How does an antibody grip a patch where acids sit among oily side chains? On the thioredoxin domain of human endoplasmic reticulum resident protein 27, loops and helices place aspartate and glutamate beside tryptophan, leucine and proline. Covering nonpolar surface is generally favorable, but covering a charge is costly unless a partner replaces the displaced water.

Target sequence: EPTWLTDVPAAMEFIAATEVAVIGFFQDLEIPAVPILHSMVQKFPGVSFGISTDSEVLTHYNITGNTICLFRLVDNEQLNLEDEDIESIDATKLSRFIEINSLHMVTEYNPVTV

Starting antibody Fv: VH: QVQLQESGPGLVKPSETLSLTCTVSGFSVSSYFLHWVRQAPGKGLEWLGVIAGDDFTVYNTPFTSRLTISVDTSKNQFSLKLSSVTAADTAVYYCARLSGSEPQHWGQGTLVTVSS VL: EIVLTQSPDFQSVTPKEKVTITCRASQSVNSNLHWYQQKPDQSPKLLIKHATTLESGIPSRFSGSGSGTDFTLTINSLEAEDAATYYCQQRSMLPYTFGQGTKLEIK

Here is the predicted structure of the unmutated complex.
Amino acid sequence: EPTWLTDVPAAMEFIAATEVAVIGFFQDLEIPAVPILHSMVQKFPGVSFGISTDSEVLTHYNITGNTICLFRLVDNEQLNLEDEDIESIDATKLSRFIEINSLHMVTEYNPVTV
Amino acid sequence: QVQLQESGPGLVKPSETLSLTCTVSGFSVSSYFLHWVRQAPGKGLEWLGVIAGDDFTVYNTPFTSRLTISVDTSKNQFSLKLSSVTAADTAVYYCARLSGSEPQHWGQGTLVTVSS
Amino acid sequence: EIVLTQSPDFQSVTPKEKVTITCRASQSVNSNLHWYQQKPDQSPKLLIKHATTLESGIPSRFSGSGSGTDFTLTINSLEAEDAATYYCQQRSMLPYTFGQGTKLEIK
């Protein structure tokens, strides 16, 4: 189950304690993204999952809408799925987002033309 | 039009399972967060739990061992089962769609009495 | 989980008076605090959403204020039909919770 992050110190501590954190920052809980985020917890046991609706927490991380963020410890990156992506989110899209971004860096694509 | 209606036995014996069904119309049970709320006679509102889709459920802490909320999409219904009931479970039970951005809809409530 | 404490538990009021009801949360719920009215033998009815926003169809004599942990519902000029029990509810965190209720009676 995702950890509830109720203030900024709790959120900062949560992010700093793990290699990869995925946090749902939501204005309201009754959206499809909430069950989908929940379903990822068992699928990615190496990832720490959090959830927050606290406006001070959201403001601290520059969140203005419904957003799922991935935080990487190795490079201190914050990567966001924003409002439009959240409205159309499904388990496949969220899984892919986490898989691609959990490897600590965007792999440089060198298009192979044969 | 959106409607929710509770149904089930009005009398349940202690230690048995209280079982209620909410029949909805005007929307699909699979498209919304759907709630159960109860109110003991002369007492306040108590949130019991929520279901979204067929497998996302959250129950209020005192009920986690006794409460099951489930959905039947083919009948457009969702249900509540509360095991091992006592007189303290006597209440009016409401089903509701609470929604943050749309109007709320509540069932009319059904009284369940736990008595031998 | 978040405990909501209302004050007062009950109040006997005179029509046309201003009535205030408070709700205090055990931790911040920001603006995810909602007010309901329940008349005898009826389902609860949403009055105020997100602390301050009046629900469609609710008389303008009702208003809400506050954020964080301290919230107030105000009835600016009480009418006889406002005799009811009022509840606050937080939806900042699951499980959702209600306050214990405030019963208003007409003198």

Every structure and outcome here is a computer prediction, and none has been measured in an assay. Binder residues carry HC (heavy chain) or LC (light chain), while unprefixed residues belong to the target. Numbering is sequential along each chain. Each round modifies the best design so far and is compared with it.

## Round 1

Q: What does LC S92->L + LC Y96->F do?

A: The pair is predicted to be very harmful. In CDR-L3, leucine keeps the backbone hydrogen bond to T53 and packs against T6, T53 and D54, but loses serine's side-chain bond. Phenylalanine gives up tyrosine's hydrogen bond to E30 and rests on L29. New salt bridges from LC R91 to D28 and E30 do not compensate, suggesting that at least one hydroxyl matters.

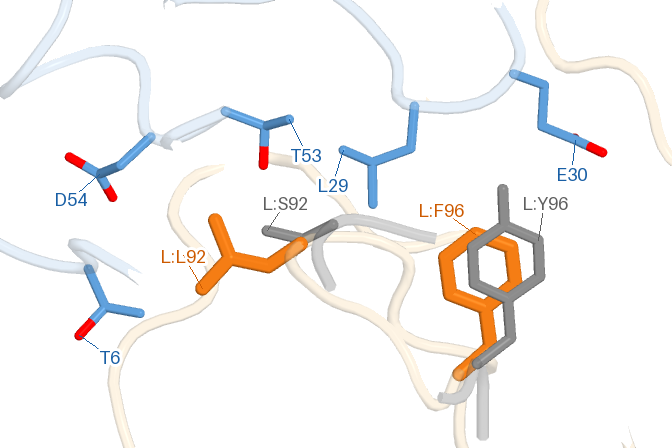
LC S92->L + LC Y96->F near T6, L29, E30, T53 and D54, with old side chains gray, new ones orange and target residues blue. Dashes in these pictures mark polar contacts in a single prediction; the text follows the consensus of the predictions, so the two can differ.

## Round 2

Q: How does LC N30->R fare in CDR-L1?

A: It underperforms in silico. Asparagine hydrogen-bonds to the backbone and side chain of S55. Arginine still lies against D54 and S55 but bonds to Q27 instead, perhaps being too long for the original arrangement.

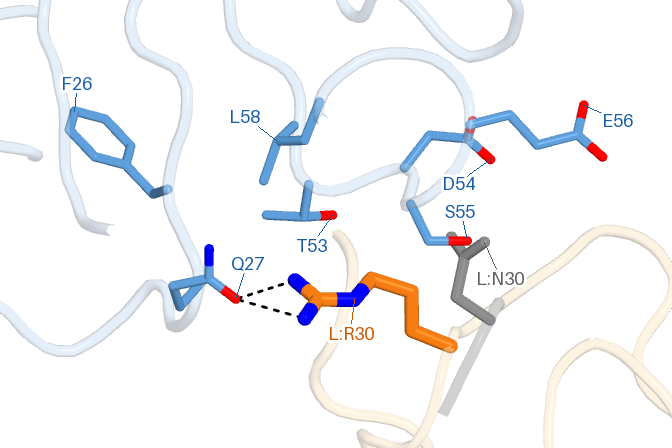
LC N30->R near Q27, D54 and S55.

## Round 3

Q: What follows from HC F33->Y + HC F56->E + LC L94->M?

A: The result is far inferior by the score. Originally HC F33 covers E30, I31 and P35, HC F56 covers V34, P35 and H38, and LC L94 meets L29. The variant cannot be placed reliably, so its contacts offer no explanation.

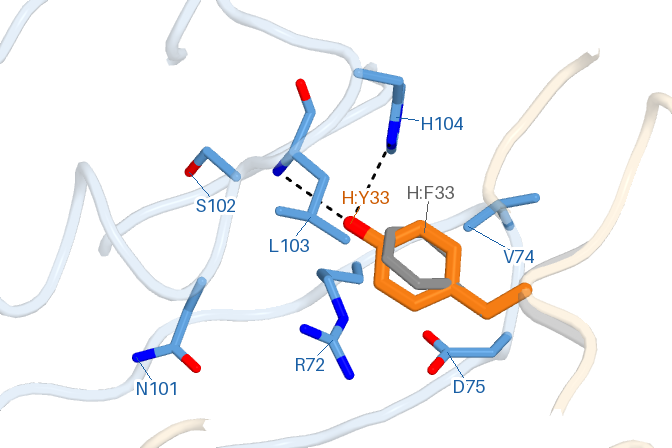
HC F33->Y near R72, V74 and L103, with the old binder overlaid on the new pose.

## Round 4

Q: What about LC M93->L + LC Y96->M?

A: These swaps are predicted to be strongly deleterious. The original residues contact W4 and E30, respectively, and the new pose is uncertain. Methionine lacks the hydroxyl that tyrosine offers E30, which may contribute.

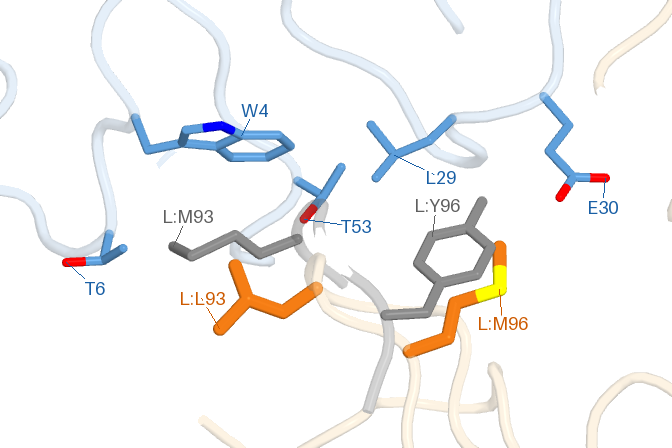
LC M93->L + LC Y96->M near W4, L29 and E30.

## Round 5

Q: How does LC N30->F + LC M93->F + LC L94->G compare?

A: It underperforms badly in silico, with no dependable pose. The swaps remove the amide that bonds to S55, enlarge the side chain on W4 and delete the one on L29. Their separate effects are unknown.

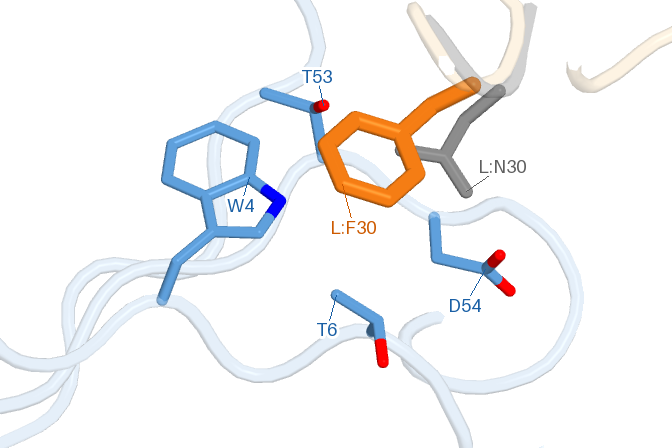
LC N30->F near W4, T6, T53 and D54, with the old binder overlaid on the new pose.

## Round 6

Q: What does LC M93->L do alone?

A: It is predicted to be very harmful. Leucine still touches W4, yet LC N30 loses its hydrogen bonds to S55 and HC F56 leaves V34. A branched side chain may fit here less easily than flexible methionine, disturbing contacts farther away.

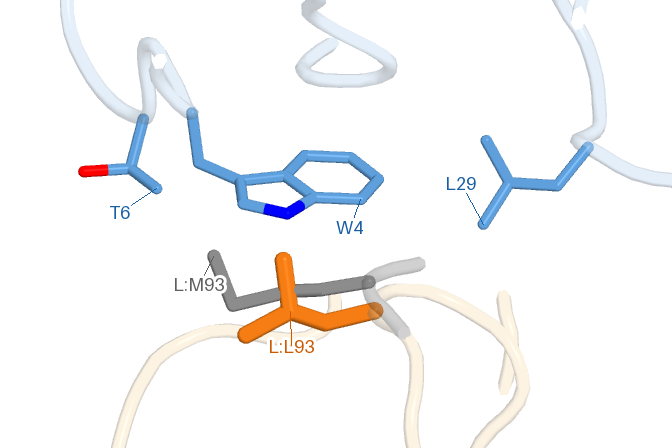
LC M93->L beside W4, T6 and L29.

## Round 7

Q: What is the effect of HC H35->K + LC L94->M?

A: The pair is predicted to be neutral and is not kept. In CDR-H1, lysine replaces histidine's hydrogen bond to E30 with a salt bridge, while methionine loses leucine's hold on L29. The pose shifts: HC W47 and HC V50 reach L29, and HC W47 bonds to E30, but HC F33 leaves I31 and HC F56 leaves P35. Gains and losses seem to cancel.

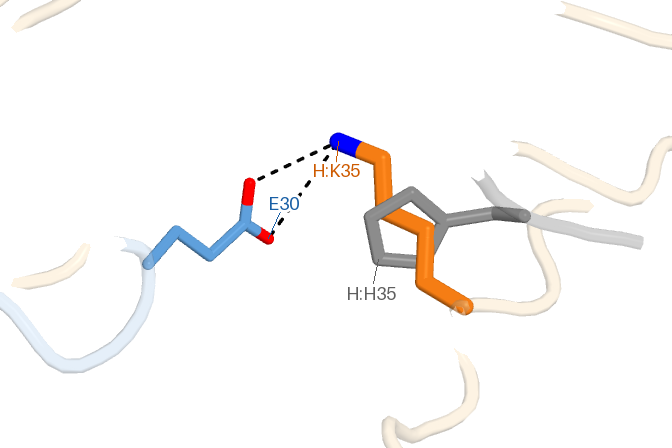
HC H35->K beside E30.

## Round 8

Q: Where does LC L94->N rank?

A: It is inferior by the score. Asparagine touches W4 instead of L29, and LC Y96 stops packing against E30. A small polar amide is probably a poor substitute for nonpolar cover on L29.

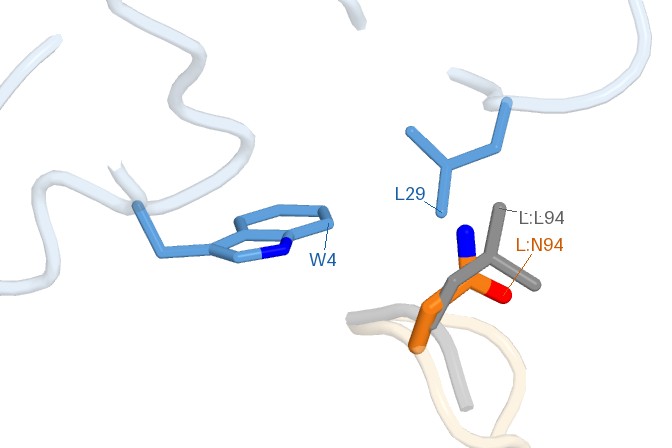
LC L94->N beside W4 and L29.

## Round 9

Q: What happens with HC V29->K + HC F56->N + LC M93->G?

A: A strongly deleterious effect is predicted, and the pose is unresolved. HC V29 has no lasting target contact, but the other swaps remove the ring over V34, P35 and H38 and the side chain on W4. Lost packing is a plausible cause.

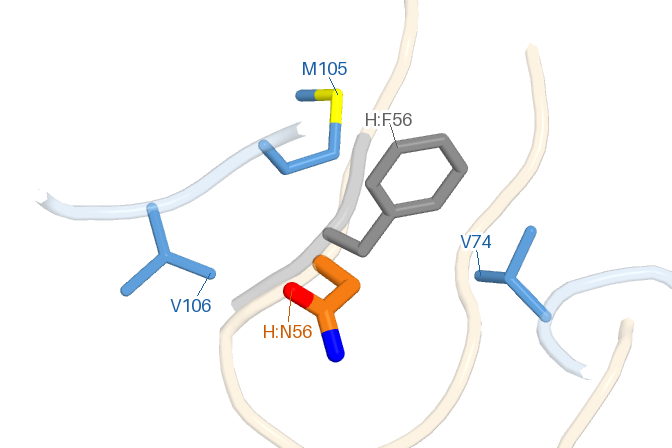
HC F56->N near V74, M105 and V106, with the old binder overlaid on the new pose.

## Round 10

Q: How does LC N30->F fare by itself?

A: It underperforms in silico. The ring leans on S55 but cannot supply asparagine's hydrogen bonds. LC N32 gains a bond to the T53 backbone, while HC F56 leaves V34 and LC L94 leaves L29. Together with round 2, this suggests that the position suits a compact polar residue.

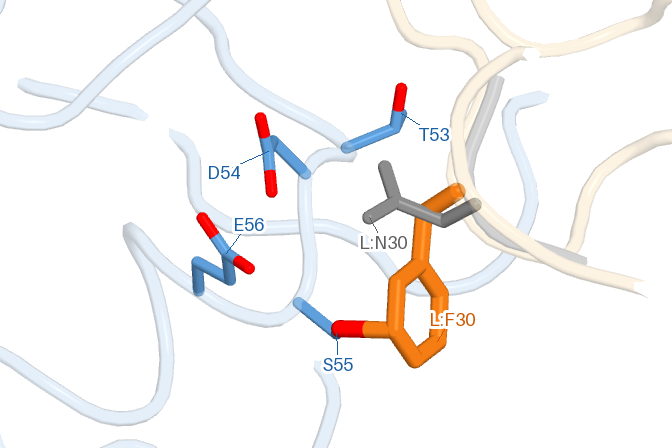
LC N30->F near T53, D54 and S55.

## Round 11

Q: What comes of LC N30->H + LC R91->D + LC Y96->M?

A: By the score, it is far inferior. Hydrogen-bond partners for S55 and E30 are replaced, and the charge reverses at LC R91, which only grazes L29. No trustworthy pose emerges, and no single swap can be blamed.

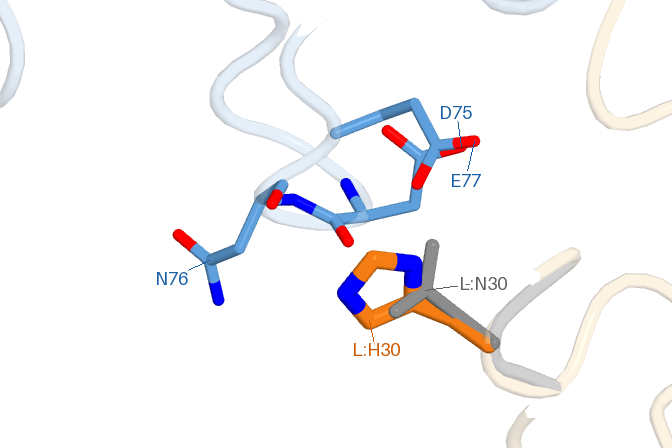
LC N30->H near D75, N76 and E77, with the old binder overlaid on the new pose.

## Round 12

Q: What does LC L94->Y do?

A: It outperforms the start in silico and becomes the best design so far. Leucine reaches only L29, whereas tyrosine spans L29 and W4, probably because its broad ring covers more nonpolar surface. The backbone hydrogen bond from HC S99 to E30 disappears, so that bond seems dispensable.

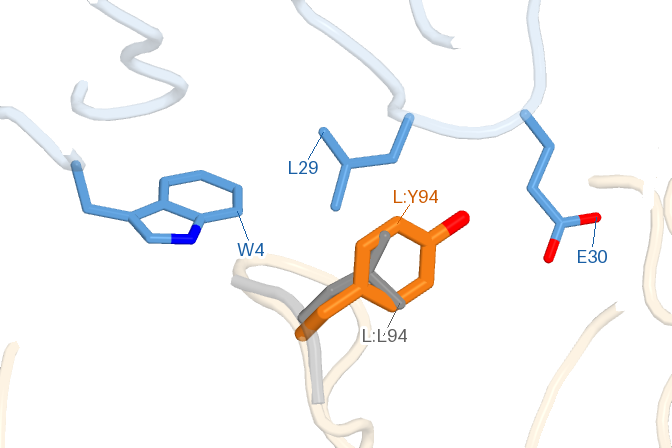
LC L94->Y beside W4, L29 and E30.

## Round 13

Q: How does HC L98->F + HC S99->R fare in CDR-H3?

A: The pair is predicted to be harmless, but brings no gain and is dropped. Both positions merely brush E30 before and after, and arginine forms no salt bridge. LC N30 stops packing against S55, with no evident net cost.

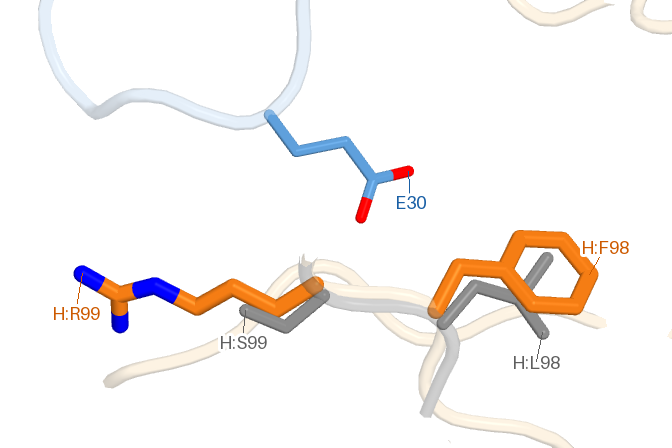
HC L98->F + HC S99->R near E30.

## Round 14

Q: What about HC F33->R + HC F56->L?

A: This variant underperforms severely in silico and has no reliable pose. It removes the rings that cover E30, I31, P35 and H38. Aromatic faces generally pack well against proline, which arginine and leucine may fail to reproduce.

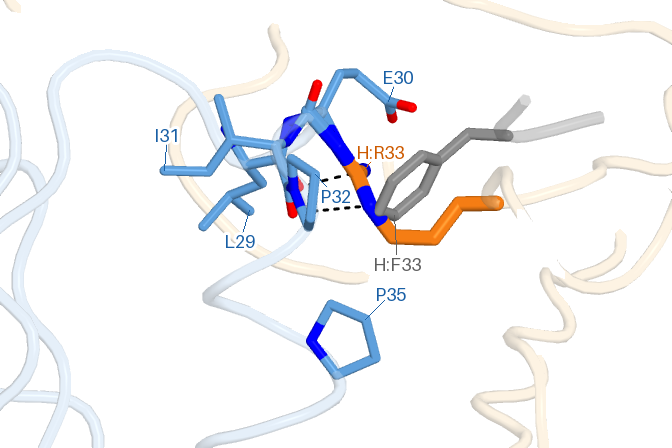
HC F33->R near E30, I31, P32 and P35.

## Round 15

Q: Where does LC N30->H + LC M93->L rank?

A: It is far inferior by the score. Histidine bonds to the D54 and S55 side chains but loses asparagine's bonds to the T53 and S55 backbone. Leucine stays on W4, and LC S92 loses its side-chain bond to T53. Round 6 suggests that leucine could explain much of the drop.

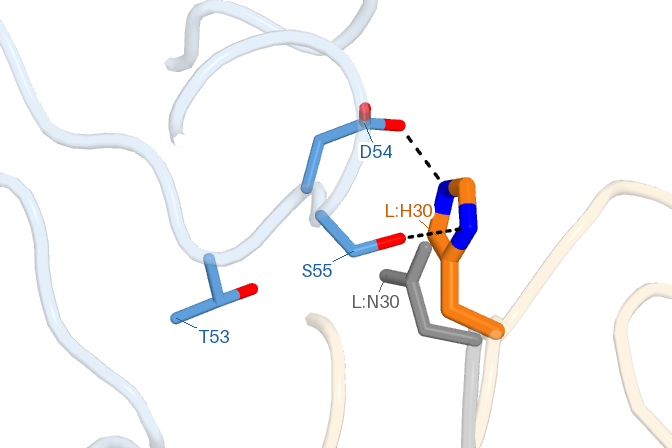
LC N30->H near T53, D54 and S55.

## Round 16

Q: How does LC N30->S + LC M93->Q compare?

A: The pair is predicted to be beneficial and joins LC Y94 in the best design so far. Serine keeps the D54 packing and the hydrogen bonds to S55, while LC N32 takes over bonding to the T53 backbone. Glutamine, unbranched near the backbone like methionine, stays against W4. Both seem to fit, though neither can be credited alone.

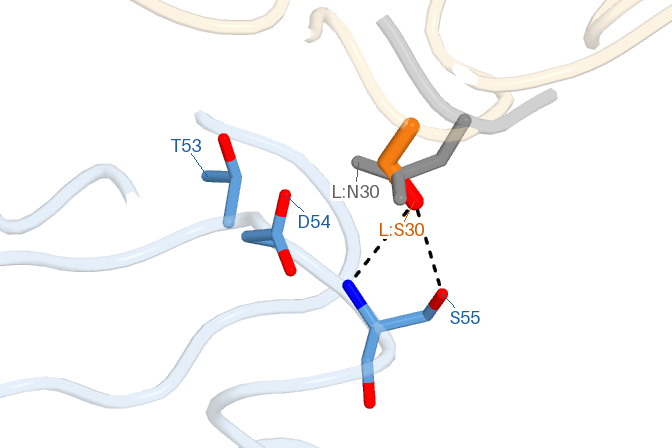
LC N30->S near T53, D54 and S55.

## Round 17

Q: What follows from HC H35->N + HC F56->H + HC L98->N?

A: The combination is predicted to be very harmful. It shortens a partner of E30, makes the ring on P35 and H38 more polar, and alters a residue at the fringe of E30. With the pose in doubt, the cause stays open.

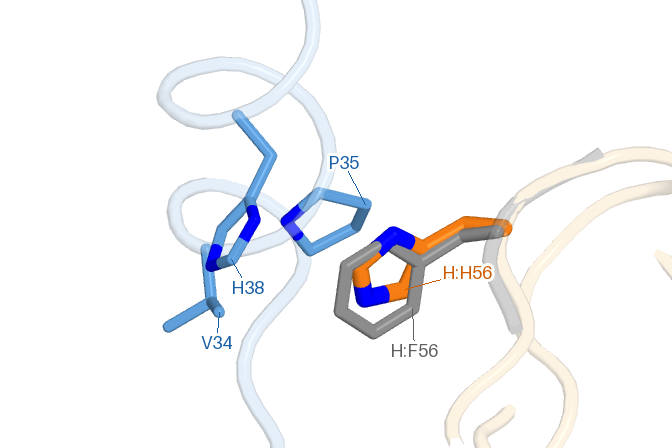
HC F56->H near V34, P35 and H38.

## Round 18

Q: What is the effect of HC A52->Y + LC N32->K + LC R91->D?

A: The result is slightly superior by the score, and all three swaps carry forward. In CDR-H2, alanine hardly reaches P35, whereas tyrosine lies against P32 and P35. Lysine bonds to the Q27 backbone in place of asparagine's bond to T53. Aspartate replaces an arginine that skims L29 and sits near the like-charged D28, so repulsion may offset part of the gain.

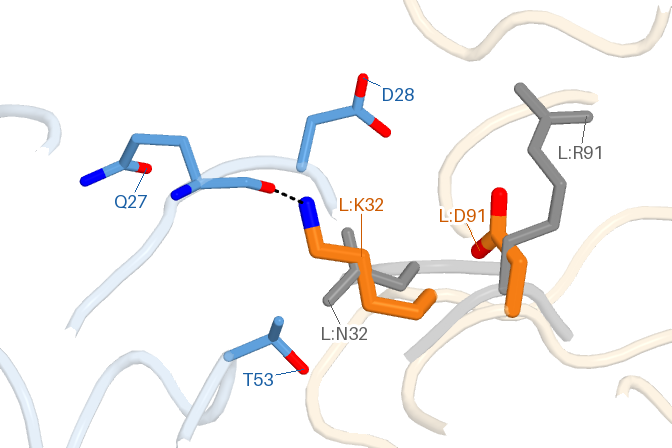
LC N32->K + LC R91->D near Q27, D28 and T53.

## Round 19

Q: What does HC Y52->I do?

A: It underperforms in silico, so tyrosine stays. Isoleucine loses P32 and makes only glancing contact with P35, supporting the inference that a broad ring suits these prolines.

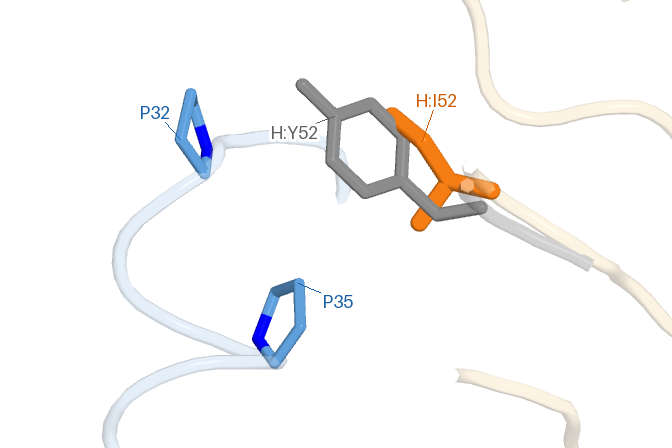
HC Y52->I beside P32 and P35.

## What the target favors

The overall best design comes from round 18. It carries HC A52->Y + LC N30->S + LC N32->K + LC R91->D + LC M93->Q + LC L94->Y, far outperforms the start in silico, and has a confidently predicted interface.

Final sequence: VH: QVQLQESGPGLVKPSETLSLTCTVSGFSVSSYFLHWVRQAPGKGLEWLGVIYGDDFTVYNTPFTSRLTISVDTSKNQFSLKLSSVTAADTAVYYCARLSGSEPQHWGQGTLVTVSS VL: EIVLTQSPDFQSVTPKEKVTITCRASQSVSSKLHWYQQKPDQSPKLLIKHATTLESGIPSRFSGSGSGTDFTLTINSLEAEDAATYYCQQDSQYPYTFGQGTKLEIK

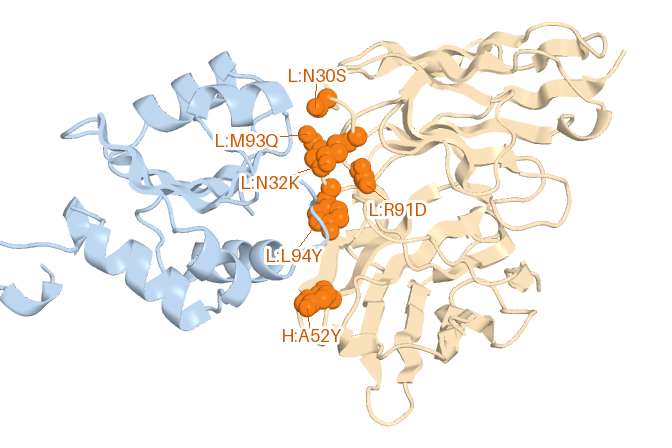
The whole final complex, with the target pale blue, the binder pale orange and side chains that differ from the start as orange spheres.

The predictions favor aromatic cover for the nonpolar surface: HC F33, HC Y52 and HC F56 around P35 and its neighbors, and LC Y94 across W4 and L29. Beside W4, LC position 93 appears to suit a long, flexible side chain such as methionine or glutamine.

They also favor well-placed polar partners: HC H35 and LC Y96 for E30, the LC S92 backbone for T53, and serine or asparagine at LC position 30 for S55. LC S28 and LC K32 add modelled hydrogen bonds to D54 and the Q27 backbone. LC D91 near D28 is tolerated alongside other swaps, with no evidence that it helps.

The clearest choices to avoid are leucine at LC position 93, arginine or phenylalanine at LC position 30, asparagine at LC position 94 and isoleucine in place of HC Y52. Replacing HC F33, HC F56 or LC Y96 also looks risky in the predictions, although that evidence comes only from combined swaps.